How could an antibody grip a helical surface crowded with charge? The site on SpoIIID, a sporulation transcriptional regulator from Bacillota, mixed many acidic side chains with several arginines and scattered aromatic and aliphatic groups. A binder had to cover the nonpolar pieces while finding partners for the charges it shielded from water.

Target sequence: MRDYIEERAVEIADYIIENSATVRQTAKQFRISKSTVHKDVTERLLQINPSLAQEARKVLDMNKSERHIRGGMATREKYLHQHLRQM

Starting antibody Fv: VH: QVQLQQSAAELARPGASVKMSCKASGYVSRSDSIHWVKQRPGQGLEWIGYIRPYYGNTEYNQNFKDKTTLTADKSSSTAYMQLNSLTSEDSAVYYCARTDLARGAYYWGQGTLVTVSA VL: DIVLTQSPASLAVSLGQRATISCRASESLSVDGLELLNWFQQTPGQPPKLLIYGASNLASGVPARFSGSGSGTDFSLNIHPMEEDDTAMYFCQQSLRYPKTFGGGTKLEIK

Here is the predicted structure of the unmutated complex.
């Protein structure tokens, strides 16, 4: 069983969800390519935790949609507020 | 800033069990994994396994599967390791460690010394 | 299990000089363009501390006199210039597959 690759996939998904992060932001943070971020969340994470993969995917889809309208700041602020409330 | 605080040293007799703790403080996320590592005096490091306290999933080194039990309390961000059927070979320092790949960091607890003595 | 062989087992280096520690893996640690080899420092009575991750990336707060190199099965940790605080044990560790494994360690001292 792989070690780092599976650990990274889970951390990437939680980072995306927690920070309303884009693929580009996530790639920079983890020092990996954007295509690797996408593969981790789509292919690898589906095998590990499908519901987490879906949750992260919803955030990425929402960021793409709202970037067109207002830029990412409003979306990120709203998402972080929701997550802090649960903590 | 994340810190890992481990429970106090244990003195135990052969055949007994001990349970030690590792409490995470500071920033904590759902993806946190707590790894356990054994170090015998003057020896190298052996990876025991990990637990993700939020998700509850574990992975064990096969060599420790029958010796150890990893559990966690996600509400307190505390991981536990129980060592069973202690022998002198179990006398060691046991570290917990947490990776934070998003921040490029590894955090280690201060270690828990277990001494098994007749 | 992946075996990591460190050399030398012990090394004495004069202040200001270069220390080089080797780690050889029983199989390639390369995946997705990454080298899944970490280096840890452990001073007596202390927990290990991450120095280098991914073979060559300097961990946060680690002085630039530490560097890592290598790929595949052959890796090196380099310390230059050597300082008194660098007296410690050094371990390599692989994260390619479970179980995680460590090298046997290298004791580094000031000559």

All structures and binding effects here were computed, and none came from experiment. Antibody residues are marked VH or VL and numbered sequentially along each chain. Each trial applied swaps to the parent, the best design up to that point.

## Trial 1: VL V31W/Y98K

VL V31, in CDR-L1, rested against target I5. VL Y98, in CDR-L3, lay along target M1, R2 and D3 and hydrogen-bonded to D3 and E7.

Predicted binding was essentially unchanged, and the parent stayed. VL W31 kept target I5 and reached R44, while VL K98 touched target D3 and formed a salt bridge with E6. These gains may have offset the lost tyrosine hydrogen bonds.

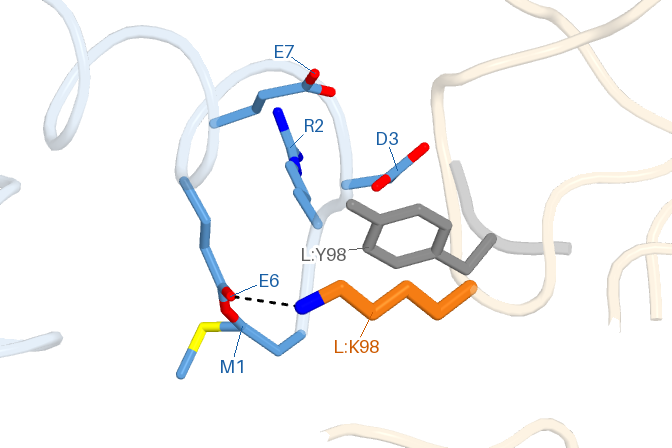
VL Y98K near target M1, R2, D3, E6 and E7, with the old side chain gray, the new one orange and target residues blue. Throughout, dashed lines are the polar contacts of just the one model drawn; the description keeps to bonds found in a majority of the models.

## Trial 2: VH R52F/VL Y53E

VH R52, in CDR-H2, leaned on target V10, and the framework residue VL Y53 hydrogen-bonded to target R31.

The pair left predicted binding about the same and was not kept. VH F52 still covered target V10, and VL E53 made a salt bridge with target R31. Each swap apparently preserved an existing contact through different chemistry.

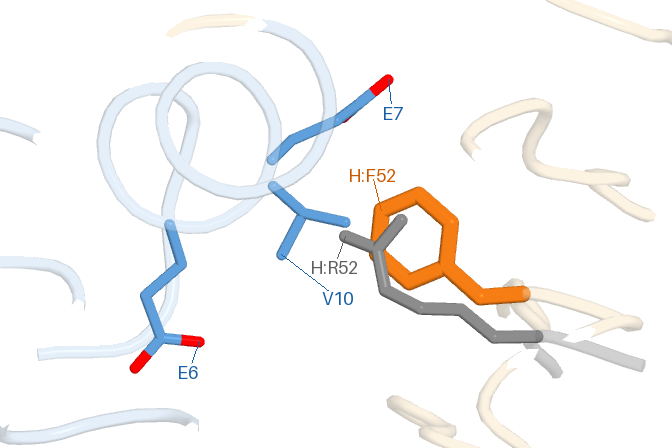
VH R52F with target E6, E7 and V10.

## Trial 3: VH R30T/VL L36F

VH R30, in CDR-H1, formed salt bridges with target D14 and E55. VL L36, in CDR-L1, sat against target Y4.

This variant was expected to be a weaker binder. It could not be placed reliably on the target, so its contacts were unknown. Threonine lacks arginine's charge and reach, and phenylalanine might have crowded target Y4; either could have been responsible.

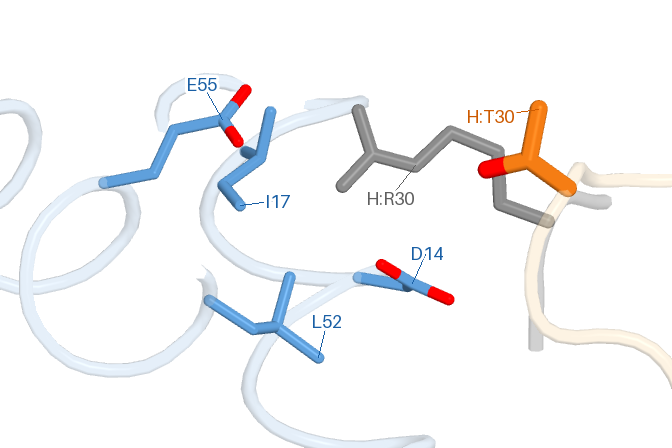
VH R30T, laid onto the parent's pose, with target D14, I17, L52 and E55.

## Trial 4: VL L36Y

This swap alone replaced the CDR-L1 leucine that touched target Y4.

Predicted binding was reduced, again without a trustworthy binding geometry. Both aromatic replacements had now appeared in weaker predictions, suggesting that the space beside target Y4 suited a branched aliphatic group better than a rigid ring.

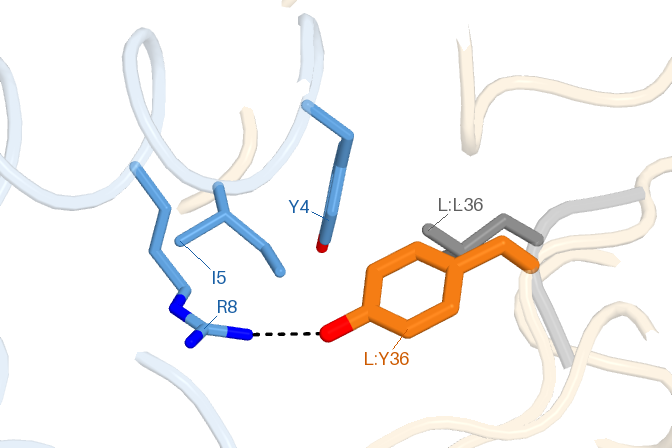
VL L36Y with target Y4, I5 and R8.

## Trial 5: VH R30D/VL L34S

VH R30 bridged target D14 and E55, while VL L34, in CDR-L1, gave target Y4 further nonpolar cover.

The swaps were expected to reduce affinity, and the modelled complex was too uncertain to interpret. Aspartate would have put negative charge near the acids that arginine had paired with, a plausible cause, although the serine was not tested separately.

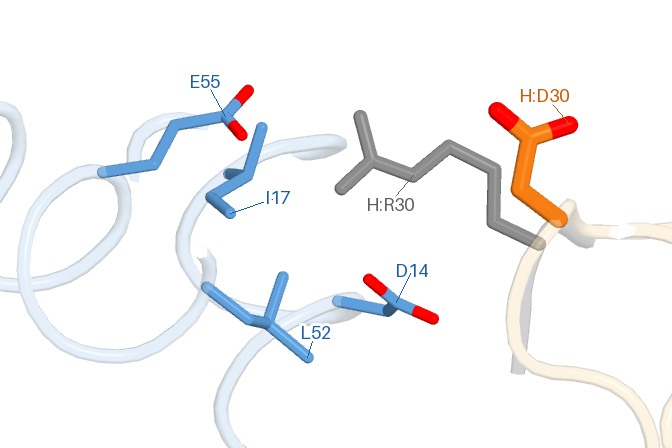
VH R30D, superimposed on the parent's pose, with target D14, I17, L52 and E55.

## Trial 6: VL S95N

VL S95, in CDR-L3, made a backbone-to-backbone hydrogen bond with target Y4.

Predicted binding improved, and this design became the parent. VL N95 only grazed target Y4, whose backbone now bonded to neighboring VL L96. Elsewhere, VH S29 gained a hydrogen bond to target E18 and VL L34 reached target I32, while VH H35 lost its bond to target E7. The benefit probably came from a subtle reseating, since asparagine's own contacts did not explain it.

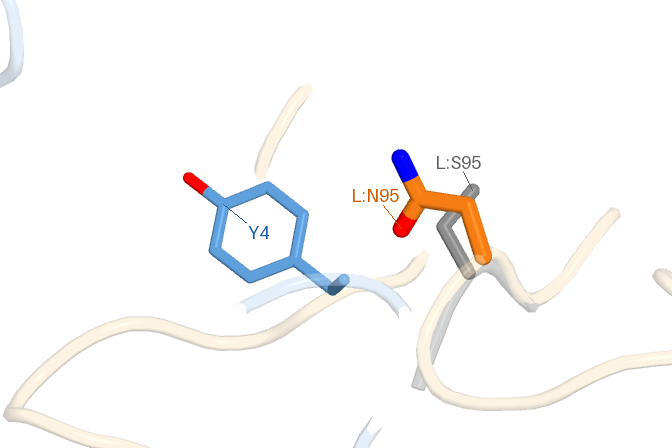
VL S95N beside target Y4, with the old binder laid onto the new pose.

## Trial 7: VH Y50L/A102V/VL Y98Q

VH Y50, in CDR-H2, brushed target E7. VH A102, in CDR-H3, nestled against target Q29 and F30, with a backbone hydrogen bond to Q29. VL Y98 contacted and hydrogen-bonded to target D3 and E7.

Predicted binding was weaker, so the parent remained. VH L50 stayed marginal, and VH V102 lost target F30 and the bond to Q29. VL Q98 still bonded to target E7 but shifted toward M1 and R2. Valine may have been too bulky for alanine's niche, though no swap was isolated.

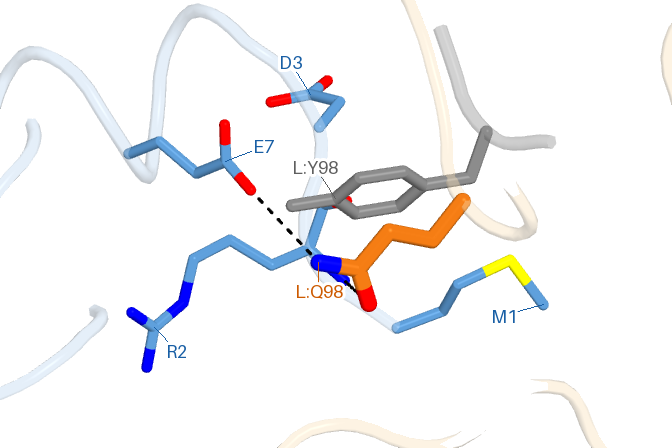
VL Y98Q with target M1, R2, D3 and E7.

## Trial 8: VH N57K/G104F/VL R97E

Neither VH N57, in CDR-H2, nor VH G104, in CDR-H3, touched the target consistently. VL R97, in CDR-L3, lay against target M1.

The combination was expected to enhance affinity, and all three swaps were carried forward. VH F104 covered target F30 and R31, as an aromatic ring can do with another ring or an arginine. VL E97 touched target D3 and formed a salt bridge with R2, which VL E27 now also engaged. VH K57 made no lasting contact. Added packing and better charge matching were both plausible contributors.

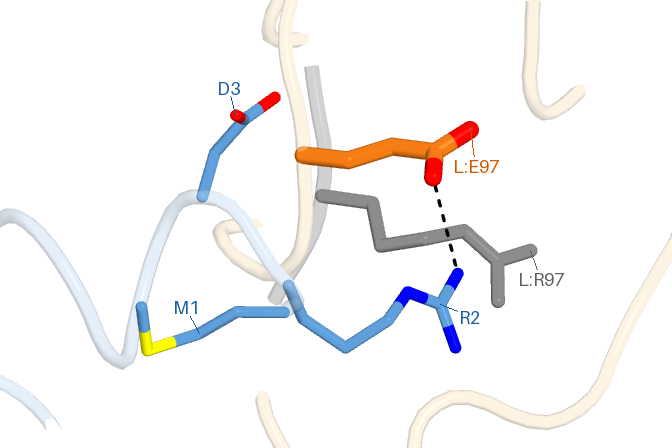
VL R97E with target M1, R2 and D3.

## Trial 9: VH S31D

VH S31, in CDR-H1, fitted against target E11 and D14.

The swap reduced predicted binding and was dropped. VH D31 touched target V10 and D14 but brought its carboxylate close to both E11 and D14. Repulsion between like charges was the likely cost.

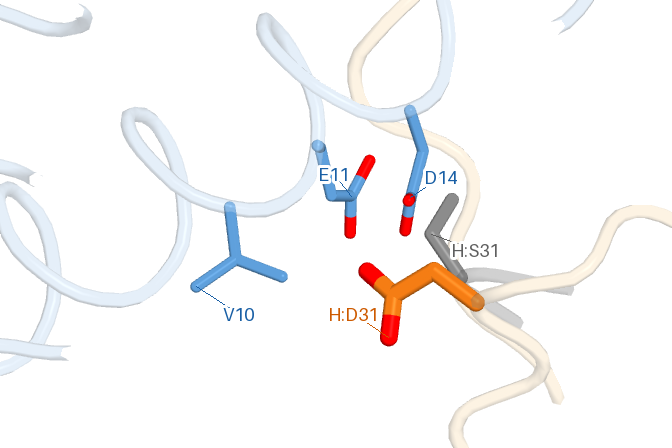
VH S31D with target V10, E11 and D14.

## Trial 10: VH L101K/R103Y

In CDR-H3, VH L101 contacted target Y4, E7, R8 and E11 and hydrogen-bonded to E11 through its backbone. VH R103 only skimmed target Q29.

Predicted binding hardly moved, and the parent stood. VH K101 kept the backbone bond but lay against target Q29 and F30, while VH Y103 had no persistent contact. VH R52 gained a salt bridge with target D14. The new interactions may have compensated for the leucine's packing.

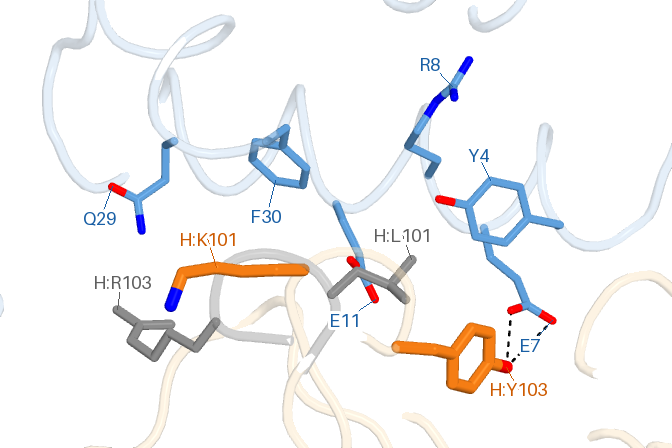
VH L101K/R103Y with target Y4, E7, R8, E11, Q29 and F30.

## Trial 11: VL L34S/E97D

VL L34 touched target Y4, and VL E97 paired with target R2 while resting on D3.

With predicted binding unchanged, neither swap was retained. VL S34 lost contact with the target. VL D97 kept the salt bridge to target R2 and bonded to the D3 backbone, despite nearing that residue's negative charge. Either acid seemed to serve here. The tolerance of serine also pointed toward VH R30D as the main liability in trial 5.

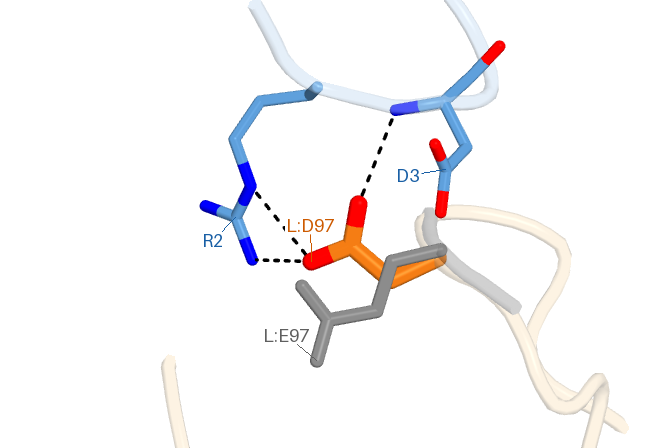
VL E97D with target R2 and D3.

## Trial 12: VH S29L

VH S29, in CDR-H1, hydrogen-bonded to target E18.

Predicted binding was neither clearly stronger nor weaker, and serine stayed. VH L29 lay against target E18 instead, while VH Y55 lost contact with target V10. The hydrogen bond was apparently replaceable by packing.

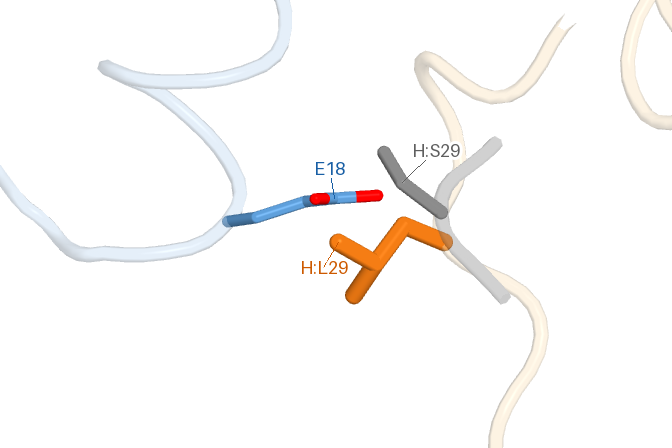
VH S29L beside target E18.

## Trial 13: VH S31G/R52Y

VH S31 sat against target E11 and D14, and in this parent VH R52 formed a salt bridge with target E11.

The variant was expected to be a much weaker binder. VH G31 offered only a backbone hydrogen bond to target D14, and VH Y52 settled on target V10. Both of the old contacts with target E11 were gone. Since an aromatic at VH 52 had been tolerated in trial 2, glycine's lost packing and added flexibility were suspects, but the parent and accompanying swap differed.

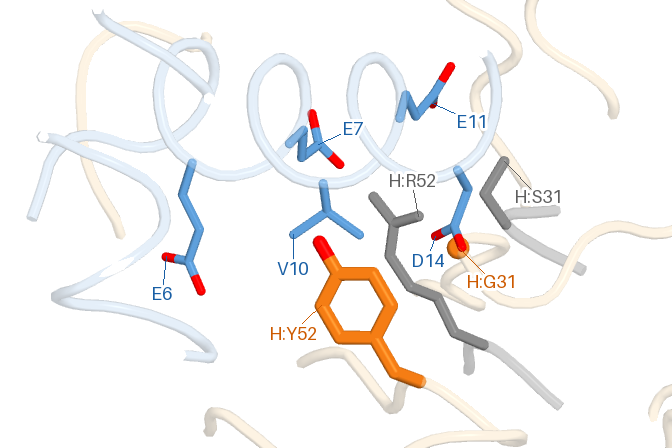
VH S31G/R52Y with target E6, E7, V10, E11 and D14.

## Trial 14: VL V31P

VL V31 supplied a nonpolar contact with target I5.

Predicted binding was sharply reduced. VL P31 no longer held the target, and VH S29 lost its bond to target E18. Because tryptophan had been accommodated here, proline's restricted backbone and missing amide hydrogen may have distorted CDR-L1.

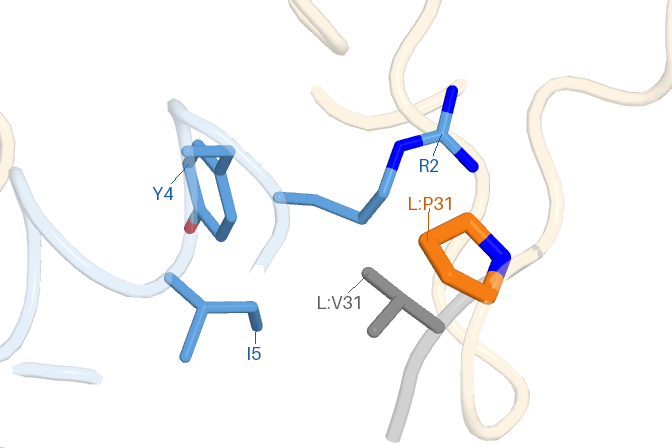
VL V31P with target R2, Y4 and I5.

## Trial 15: VH D32L/VL V31T

VH D32, in CDR-H1, had no regular target contact, while VL V31 rested on target I5.

Predicted binding was stronger, and both swaps entered the parent. VH L32 remained out of contact, VL T31 only brushed target R2 and I5, and VH L101 lost target E7. The contacts did not explain the gain. Removing a negative charge from a loop facing acidic residues might have helped. The result also suggested that proline's penalty involved more than losing target I5.

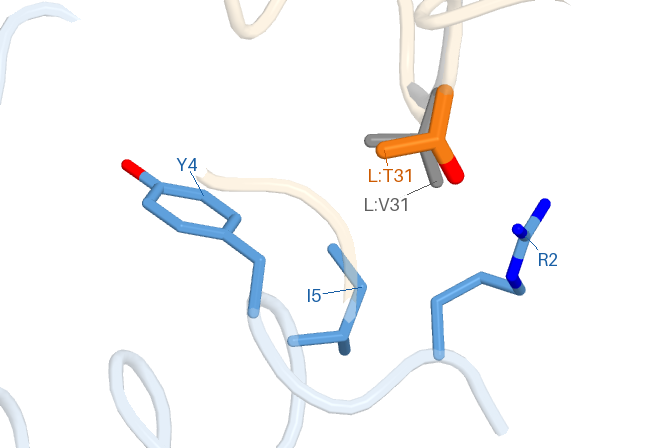
VL V31T with target R2, Y4 and I5.

## Trial 16: VH L101F/VL E97R

VH L101 contacted target Y4, R8, E11 and F30. VL E97 held its salt bridge with target R2 and touched D3.

Together the swaps were expected to reduce affinity greatly, and they were discarded. VH F101 kept the leucine's contacts and added target E7, whereas VL R97 barely reached target M1, R2 and D3. Replacing an attractive charge with a repulsive one near target R2 was a likely cause, though strain from the larger ring could not be excluded.

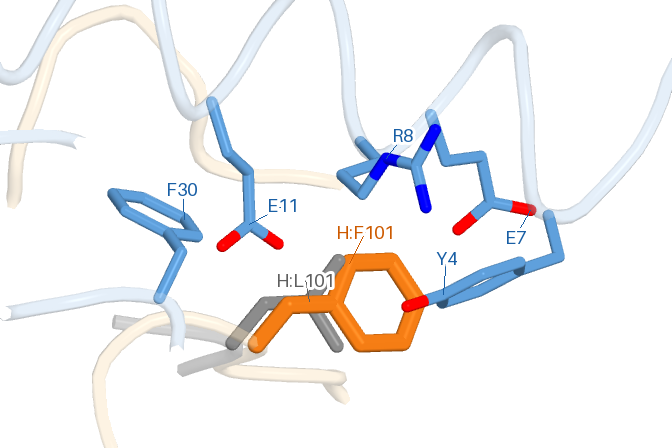
VH L101F with target Y4, E7, R8, E11 and F30.

## Trial 17: VH Y27Q/VL L34E

VH Y27, in CDR-H1, made no stable target contact in this parent. VL L34 lay against target Y4.

Predicted binding was far weaker, despite VL E34 hydrogen-bonding to target Y4 and forming a salt bridge with R8. VH Q27 stayed out of contact, and nearby VH S29 and R30 lost their bonds to target E18. The tyrosine may have supported the shape of CDR-H1, or shielding glutamate from water may have cost more than its bonds repaid.

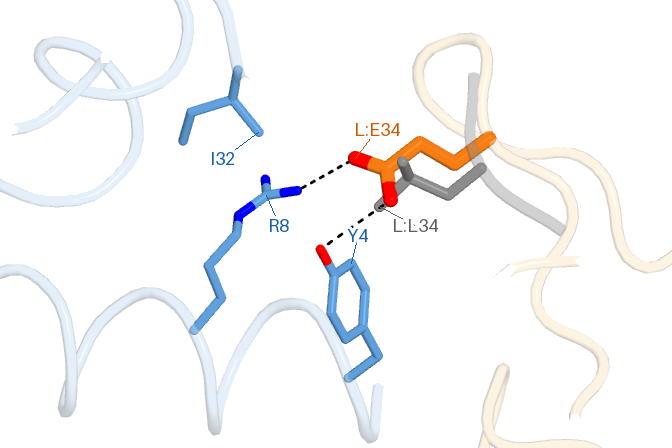
VL L34E with target Y4, R8 and I32.

## The resulting design

The best design came from trial 15 and carried VH D32L/N57K/G104F and VL V31T/S95N/R97E. Its predicted binding was much stronger than that of the starting antibody, with a confidently modelled interface.

Final sequence: VH: QVQLQQSAAELARPGASVKMSCKASGYVSRSLSIHWVKQRPGQGLEWIGYIRPYYGKTEYNQNFKDKTTLTADKSSSTAYMQLNSLTSEDSAVYYCARTDLARFAYYWGQGTLVTVSA VL: DIVLTQSPASLAVSLGQRATISCRASESLSTDGLELLNWFQQTPGQPPKLLIYGASNLASGVPARFSGSGSGTDFSLNIHPMEEDDTAMYFCQQNLEYPKTFGGGTKLEIK

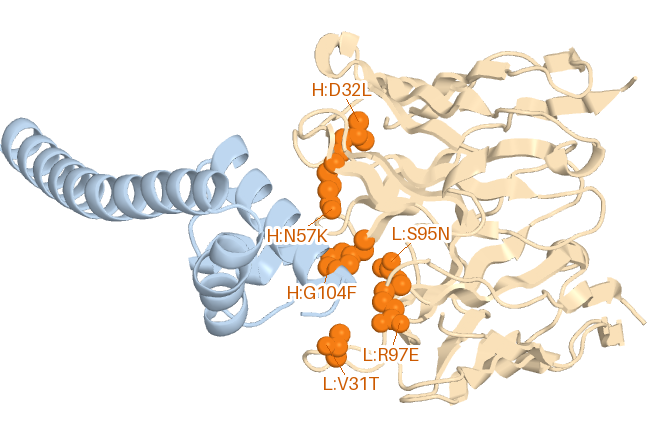
The whole final complex, with the target pale blue, the binder pale orange and side chains that differ from the start shown as orange spheres.

## What the target asked of a binder

Along the target's acidic helix, the predictions favored positive or neutral partners: arginine at VH 30 for D14 and E55, a small serine at VH 31 beside E11 and D14, and tyrosine at VH 55 over V10 and D14. VL Y98 and K100 engaged target E7. Basic spots were matched by acids, with VL E27 and either glutamate or aspartate at VL 97 facing target R2, and VL D32 facing target R8 and R44.

For packing, the favored design placed leucines at VL 36 and VH 101 against target Y4, a small alanine at VH 102 beside target F30, and phenylalanine at VH 104 over target F30 and R31. Asparagine at VL 95 helped, apparently indirectly.

The predictions argued most directly against aspartate at VH 31, tyrosine at VL 36 and proline at VL 31. Combined swaps also cautioned against losing VH R30, placing glycine at VH 31, enlarging VH A102, restoring arginine at VL 97, or pairing VH Y27Q with VL L34E. Matched charge and fitting shape were better guides to predicted binding than extra contacts alone.